Designing a nanobody against a bacterial PTS sugar transporter subunit IIB

The starting nanobody covers a largely nonpolar helical surface on subunit IIB of a bacterial PTS sugar transporter. All structures and outcomes here are predictions, untested by experiment.

Target sequence: MDFSLVRVDNRLVHGQIIETWLPFLRATRIIVVNDEVASSFFRETVIRMAVPREVDVLVYGVEEFGLSDNARQNEDGRTIVLFSGLNDIMRAFEDGFRFPSLNIGNLYSDDCTLRCSPSVALAATDIAHIRTLLESGVTVELRSVPSDKPLDVRALLAPGNEQGR

Starting nanobody: QVQLQESGGGLVQPGGSLRLSCIASGRTFITDVVGWFRQVPGKERTFVSGINLDNGRTYYVNSVKGRFTISRDRAKNTVYLQMNSLKPEDTAVYYCAAIELDTNLEYWGQGTQVTVSS

Modelled complex:
Amino acid sequence: MDFSLVRVDNRLVHGQIIETWLPFLRATRIIVVNDEVASSFFRETVIRMAVPREVDVLVYGVEEFGLSDNARQNEDGRTIVLFSGLNDIMRAFEDGFRFPSLNIGNLYSDDCTLRCSPSVALAATDIAHIRTLLESGVTVELRSVPSDKPLDVRALLAPGNEQGR
Amino acid sequence: QVQLQESGGGLVQPGGSLRLSCIASGRTFITDVVGWFRQVPGKERTFVSGINLDNGRTYYVNSVKGRFTISRDRAKNTVYLQMNSLKPEDTAVYYCAAIELDTNLEYWGQGTQVTVSS
Repeated sequence: MDFSLVRVDNRLVHGQIIETWLPFLRATRIIVVNDEVASSFFRETVIRMAVPREVDVLVYGVEEFGLSDNARQNEDGRTIVLFSGLNDIMRAFEDGFRFPSLNIGNLYSDDCTLRCSPSVALAATDIAHIRTLLESGVTVELRSVPSDKPLDVRALLAPGNEQGR
Repeated sequence: QVQLQESGGGLVQPGGSLRLSCIASGRTFITDVVGWFRQVPGKERTFVSGINLDNGRTYYVNSVKGRFTISRDRAKNTVYLQMNSLKPEDTAVYYCAAIELDTNLEYWGQGTQVTVSS
């Protein structure tokens, strides 16, 4: 069964997740895939304190998540999976993690090549990762909160839509 | 620039009490998680207690549970660690740290010494 949401968000767990995505999806579980969080008791504690008590929180390092068959199982489909950037999701993808769609909610890079929205700025490496996911059949959307109209990334990457020429 | 400042450390007898304070210079604690850490010379910093200022949840390691209380005073923009029933093993430098939830930026103070000794 597919996850309810696979999302890239630089802030991982924050108000948009807690106040909008959790109730919208009726999610019962959040999986955070991030090496810094997985190796820091303080950062993991921060996330657990921000999430309602009735929602399960699981934290994995990227390699641990990508190689674990148990982490990929989703019996009820009510799980949100969060990565902080595209590099980490591609690392998990290369280890066998598969998903039909990807949401990009917040992603900002200092090396911005293409600004898609106020909350999404893509570096060249991000664009390369997105193209790889698209070629593999993954749908990629920009959508910060459920009330936003989702924006298909293919429209932004089509010839003639590139910023900065 | 944001800096955290601890105060309230000192020398106290076993069984005594101290109250540590943490304030951020140049900003107000609003949507932060604030944590207290402690460090004995030659060892790693360890987590002691934390509070999420957005939702009020608190967290304690087992060794201080029931003896230490973390709290905030909104009017004074201060986070406190009330330390009761102090033991010699509580002797350490205590650091305040914060993560601002909207930016995920992490800040640390310079530490305050707590010494529990006869």

Numbering runs sequentially along each chain, with no antibody scheme. The binder's Phe37, Ala97 and Ile99 pack against target Phe42. Its Ile99 also meets target Arg43, which forms a salt bridge with binder Glu106. Further along the helix, binder Phe47, Val33 and Tyr59 rest on target Thr45, Val46 and Met49, respectively. Each round mutates the binder and is compared with the best design so far. Only gains are carried forward.

1. What happens when Glu100 goes to Ser and Asn104 to Gln, both in CDR3? Result: a predicted gain, and both mutations stay. Asn104 only grazes target Arg43, whereas the longer Gln hydrogen-bonds to it, through backbone as well as side chain. Position 100 has no steady contact either way, so Gln104 is the likelier contributor, though the two are not tested separately.

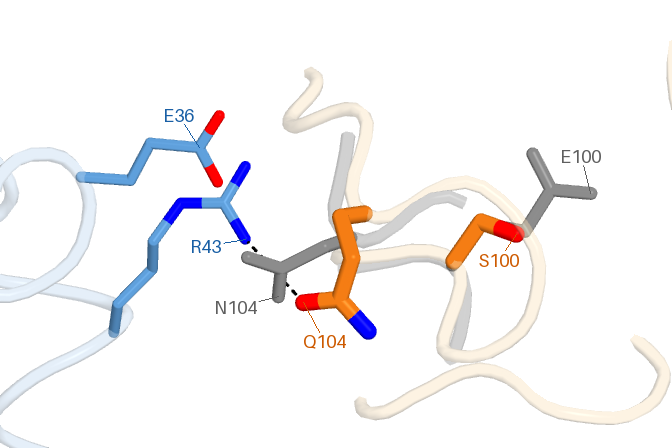
Asn104 to Gln and Glu100 to Ser with target Glu36 and Arg43, showing old side chains in gray, new ones in orange and target residues in blue. Only one of the repeated predictions is pictured each time, with dashes for its possible hydrogen bonds; some don't hold up in repeat predictions, and the text doesn't count them.

2. How do Asn55 to Leu and Arg57 to Gln fare in CDR2? Result: the pair is predicted to be harmful. Neither original residue holds the target steadily. Leu55 now brushes target Ala50, and Gln57 brushes Val51, Pro52 and Arg53. These faint contacts do not explain the loss.

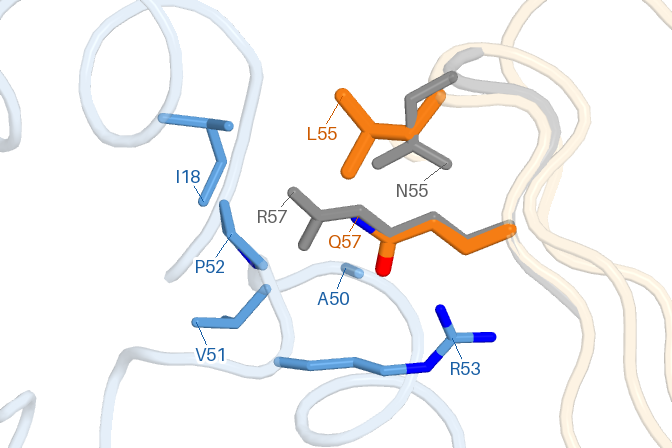
Arg57 to Gln and Asn55 to Leu, overlaid on the new pose, with target Ala50 to Arg53.

3. What about Ala97 to Gly with Leu101 to Arg, in CDR3? Result: a large predicted loss. No reliable pose emerges. Gly removes the methyl group that packs on target Phe42, while Arg puts a positive charge where Leu grazes target Arg11. Either could be costly.

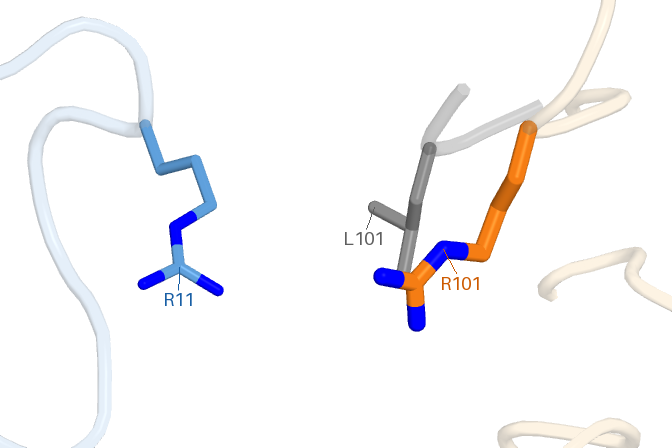
Leu101 to Arg with target Arg11.

4. What comes of Ile30 to Gly in CDR1 and Ile99 to Tyr in CDR3? Result: a predicted loss, with the binder's placement uncertain. Ile99 packs on target Phe42 and Arg43, while Ile30 has no steady contact. Gly might loosen CDR1, but this round cannot separate that from the change at 99.

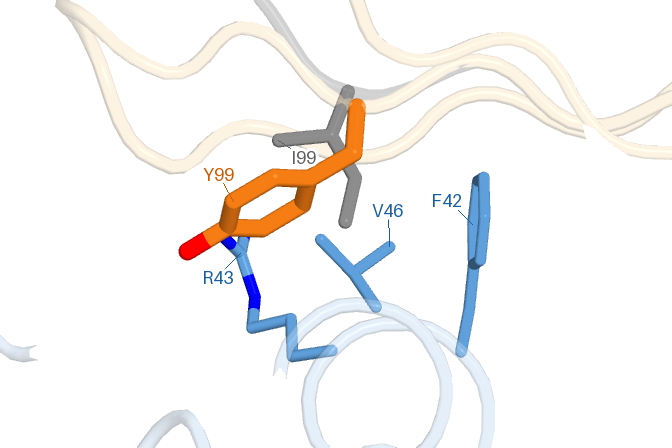
Ile99 to Tyr, laid onto the earlier pose, with target Phe42, Arg43 and Val46.

5. How does the design respond to Tyr59 to Leu in CDR2 and Leu105 to Trp in CDR3? Result: the combination is predicted to be harmful, and the pose is unresolved. Leu may cover target Met49 less well than the Tyr ring does. Trp adds bulk at a position with no steady contact.

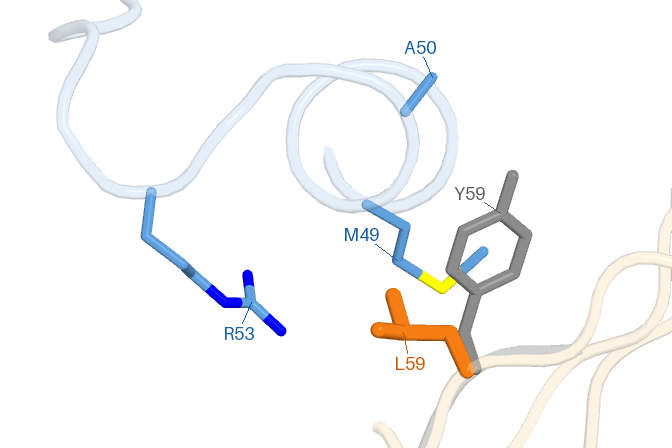
Tyr59 to Leu, laid onto the earlier pose, with target Met49, Ala50 and Arg53.

6. What follows from Ala98 to Gly, Ile99 to Leu and Leu101 to Phe? Result: a predicted loss, without a dependable pose. Beforehand, Ile99 packs on target Phe42 and Arg43, Ala98 grazes Phe42, and Leu101 grazes Arg11. The changes may upset the shape of CDR3, but none can be singled out.

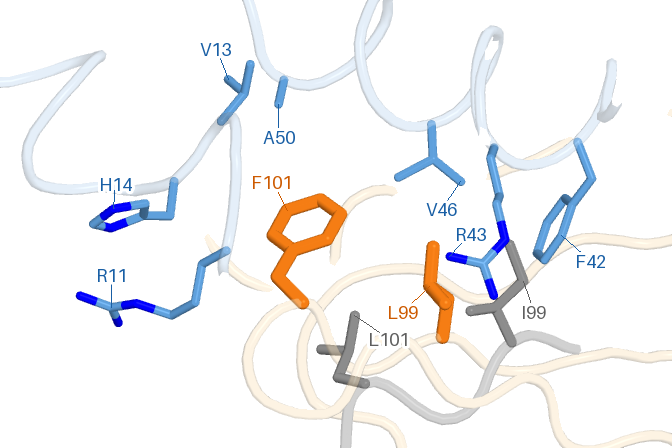
Ile99 to Leu and Leu101 to Phe with target residues including Arg11, Phe42 and Arg43.

7. What do Arg57 to His, Tyr59 to Val and Glu106 to Phe do together? Result: they are predicted to be harmful. His57 only skims target Met49 and Arg53, and Val59 still packs on Met49. Phe106 keeps Glu's packing on target Phe42 but cannot form its salt bridge to Arg43, and binder Ala97 loses Phe42. These missing contacts may contribute.

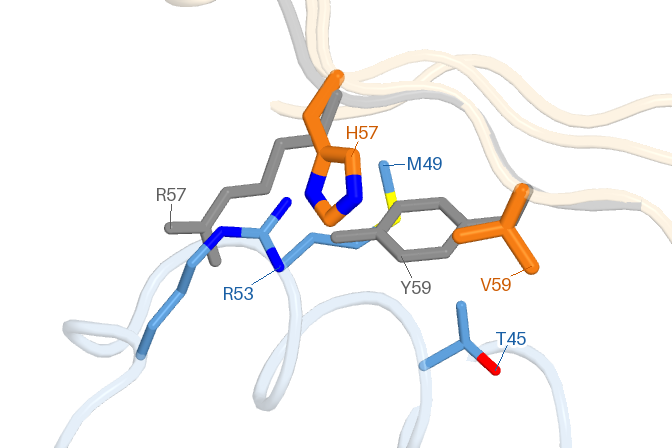
Arg57 to His and Tyr59 to Val, overlaid on the new pose, with target Thr45, Met49 and Arg53.

8. What if Arg57 to Gln is paired with Ile99 to Tyr? Result: a large predicted gain, making this the best design so far. Unlike Arg57, neutral Gln hydrogen-bonds to the backbone of target Arg53. Tyr99 packs on target Phe42 and Val46, where Ile meets Phe42 and Arg43. Binder Val33 gains target Ala50, and binder Asn52 hydrogen-bonds to the backbone of Met49 and Ala50, although Glu106 loses its salt bridge. Both mutations appear in earlier losses, so their value seems to depend on what accompanies them.

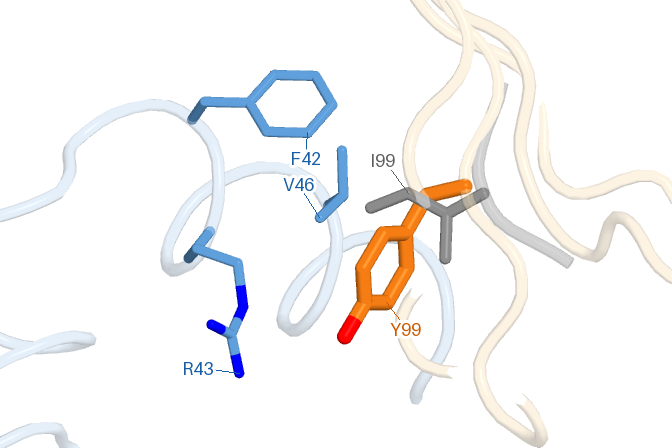
Ile99 to Tyr, overlaid on the new pose, with target Phe42, Arg43 and Val46.

9. What is the effect of Thr31 to Ile in CDR1 with Gln57 to Arg? Result: the predicted loss is large. Position 31 makes no steady contact in either form. Arg57 trades Gln's hydrogen bond for a like charge near target Arg53, suggesting repulsion. Binder Asn52 and Thr58 lose hydrogen bonds to target Ala50 and Arg53, respectively, and binder Leu101 leaves target Val13.

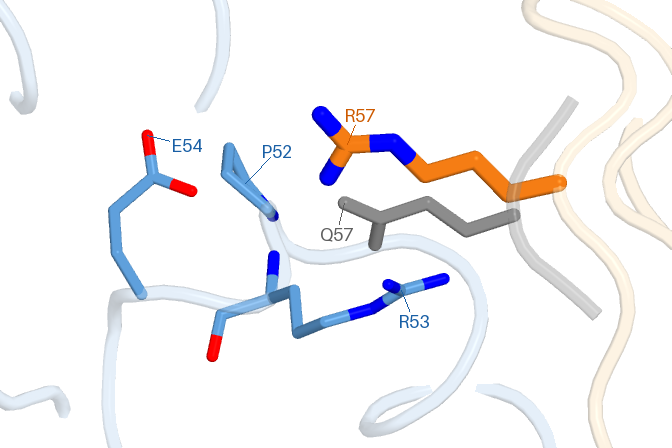
Gln57 to Arg with target Pro52, Arg53 and Glu54.

10. How do Tyr59 to Lys, Tyr99 to Leu and Asp102 to Ser fare? Result: they are predicted to be very harmful, leaving no trustworthy pose. Tyr59 packs on target Met49 and Arg53, Tyr99 on Phe42 and Val46, and Asp102 hydrogen-bonds to the Gly15 backbone. Losing both rings and the carboxylate probably weakens several footholds at once.

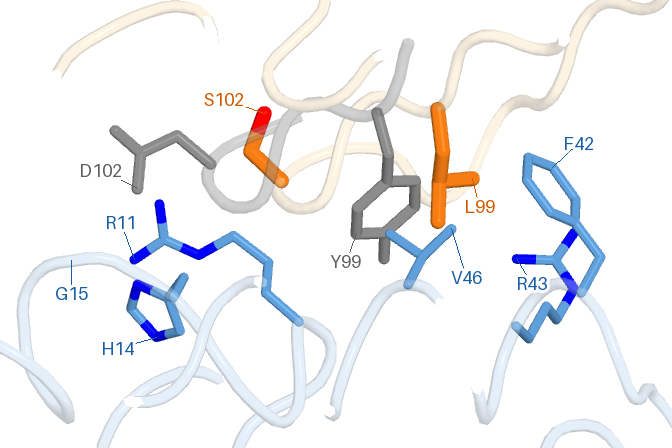
Tyr99 to Leu and Asp102 to Ser with target residues including Gly15, Phe42 and Val46.

11. What happens with Asp54 to Lys, Asn55 to Leu and Leu105 to Lys? Result: the trio is predicted to be helpful and is carried forward. None of the old residues has a steady contact. Leu55 now packs on target Pro52, a good nonpolar match, Lys54 just reaches the oppositely charged target Glu19, and Lys105 makes no steady contact. Leu55 also features in the loss in round 2, so its surroundings probably matter.

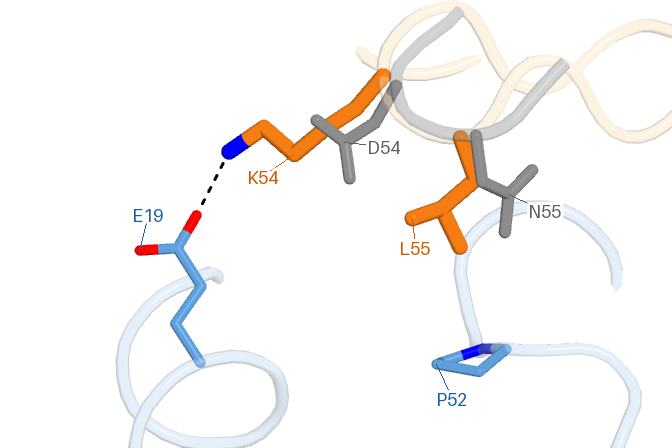
Asn55 to Leu and Asp54 to Lys with target Glu19 and Pro52.

12. What about Tyr99 to Arg with Leu101 to Phe? Result: a large predicted loss, with no settled pose. By now Tyr99 packs on target Phe42, Arg43 and Val46 and hydrogen-bonds to Arg43, while Leu101 sits against Val13, His14 and Ala50. Arg99 may repel target Arg43, and Phe may fit Leu's space poorly.

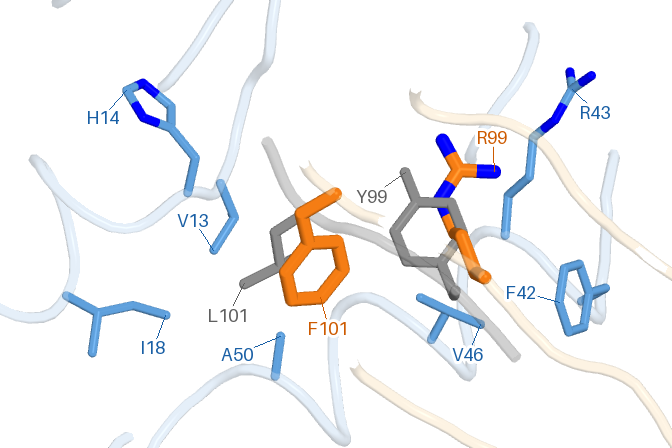
Leu101 to Phe and Tyr99 to Arg with target residues including Val13, His14, Phe42 and Arg43.

13. What comes of Gly50 to Asp in CDR2 and Tyr99 to Trp? Result: these are predicted to be very harmful, and the pose is uncertain. Binder Gly50 grazes target Met49, so Asp could force a charge against a nonpolar side chain. Trp remains aromatic but is bulkier and lacks Tyr's hydroxyl, a likely partner for target Arg43.

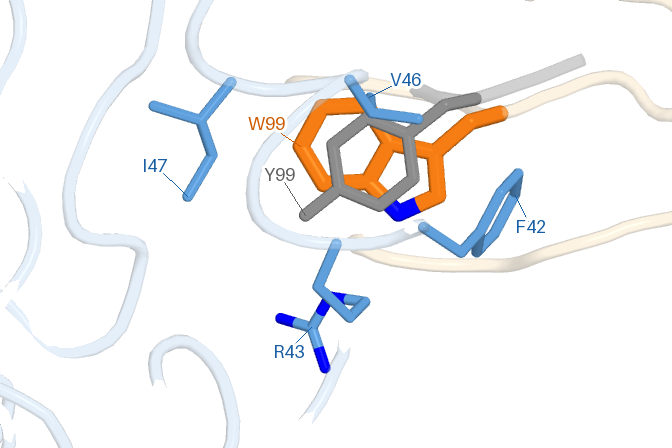
Tyr99 to Trp with target Phe42, Arg43, Val46 and Ile47.

14. How does the design take Gly50 to Ala, Tyr59 to Met and Leu101 to Lys? Result: the prediction is a large loss, with no clear placement. Even a methyl at 50 may crowd target Met49. Met59 lacks the ring that covers target Met49 and Arg53, and Lys101 brings charge to the largely nonpolar site at Val13 and Ala50.

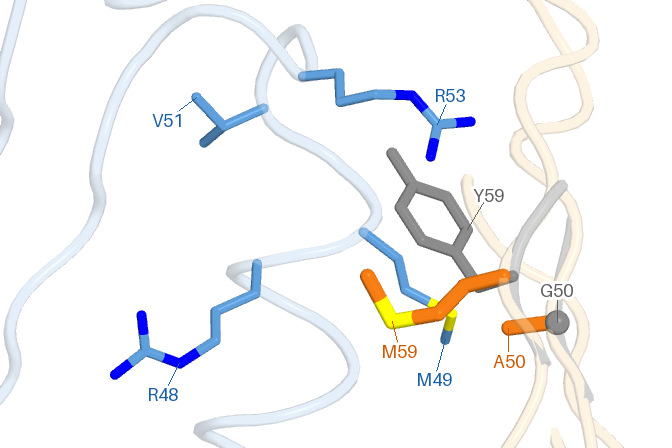
Tyr59 to Met and Gly50 to Ala, laid onto the earlier pose, with target Arg48, Met49, Val51 and Arg53.

15. What do Val33 to Arg in CDR1 and Glu106 to Arg do? Result: a large predicted loss, lacking a credible pose. Val33 nestles against target Val46, Met49 and Ala50, where a long, charged side chain is unlikely to fit. Glu106 packs on target Phe42, and reversing its charge may also be unfavorable beside Arg43.

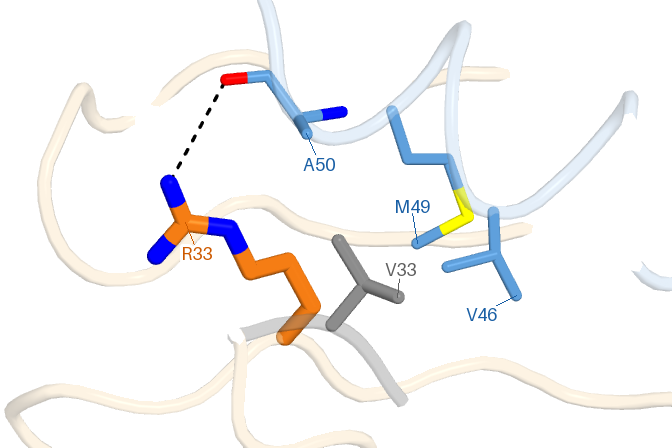
Val33 to Arg with target Val46, Met49 and Ala50.

16. What follows from Asn52 to Asp, Tyr59 to Phe and Asp102 to Tyr? Result: the set is predicted to be very harmful, and no firm pose is found. Asp52 cannot donate side-chain hydrogen bonds as Asn probably does to the backbone of target Met49 and Ala50. Tyr102 gives up the charge behind Asp's salt bridge to target Arg11. Phe59 keeps its ring, and the cost of its missing hydroxyl is unknown.

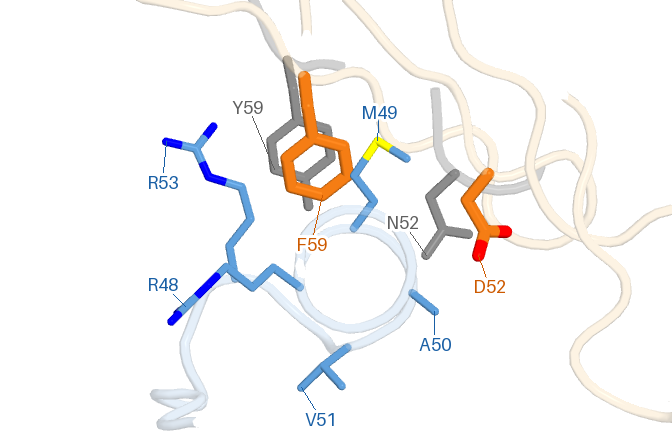
Tyr59 to Phe and Asn52 to Asp with target residues including Met49, Ala50 and Arg53.

17. What is the effect of Thr58 to Ile, Tyr59 to Met and Leu101 to Asn? Result: a large predicted loss, with the pose in doubt. Thr58 hydrogen-bonds to target Arg53 through its backbone, which Ile could retain. Likelier causes are the missing ring at 59 and a polar Asn replacing Leu against target Val13, His14 and Ala50.

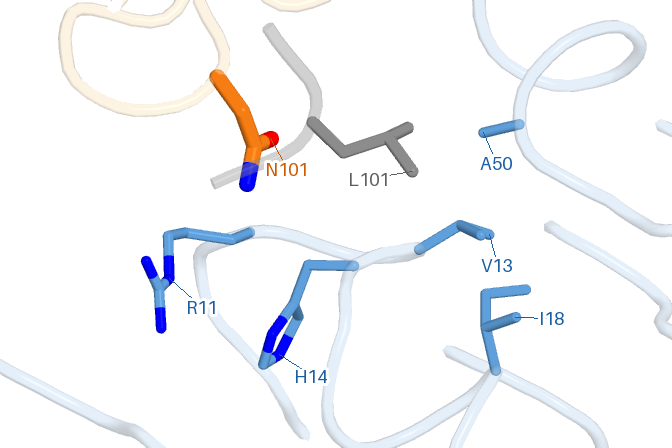
Leu101 to Asn with target residues including Val13, His14 and Ala50.

The best design overall comes from round 11 and combines the mutations of rounds 1, 8 and 11. It is a large predicted gain over the start, with a confidently modelled interface.

Final nanobody: QVQLQESGGGLVQPGGSLRLSCIASGRTFITDVVGWFRQVPGKERTFVSGINLKLGQTYYVNSVKGRFTISRDRAKNTVYLQMNSLKPEDTAVYYCAAYSLDTQKEYWGQGTQVTVSS

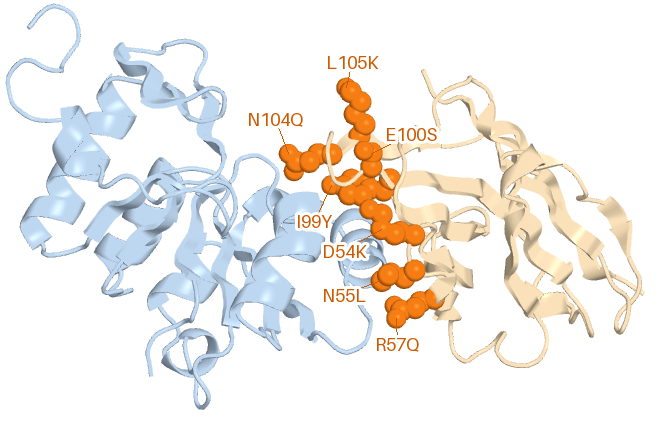
The final complex, with the target in pale blue, the binder in pale orange and side chains that differ from the start as orange spheres.

The predictions favor nonpolar cover for the target helix. Binder Phe37, Ala97, Tyr99, Glu106 and Trp108 surround target Phe42, with Tyr99 also hydrogen-bonding to Arg43. Compact Val33 and aromatic Phe47 and Tyr59 cover target Met49.

At the following loop, they favor neutral hydrogen-bonding residues at binder 52 and 57, backbone contact from Thr58, and Leu55 against target Pro52. Near the target's N-terminus, they favor aliphatic Leu101 against Val13 and His14, with acidic Asp102 and neutral Gln104 at Arg11.

They disfavor positive charge at binder 33, 57, 99 and 101, any side chain at Gly50, and replacing Tyr59, Tyr99 or Leu101. Every round combines mutations, so these preferences for individual positions remain inferences.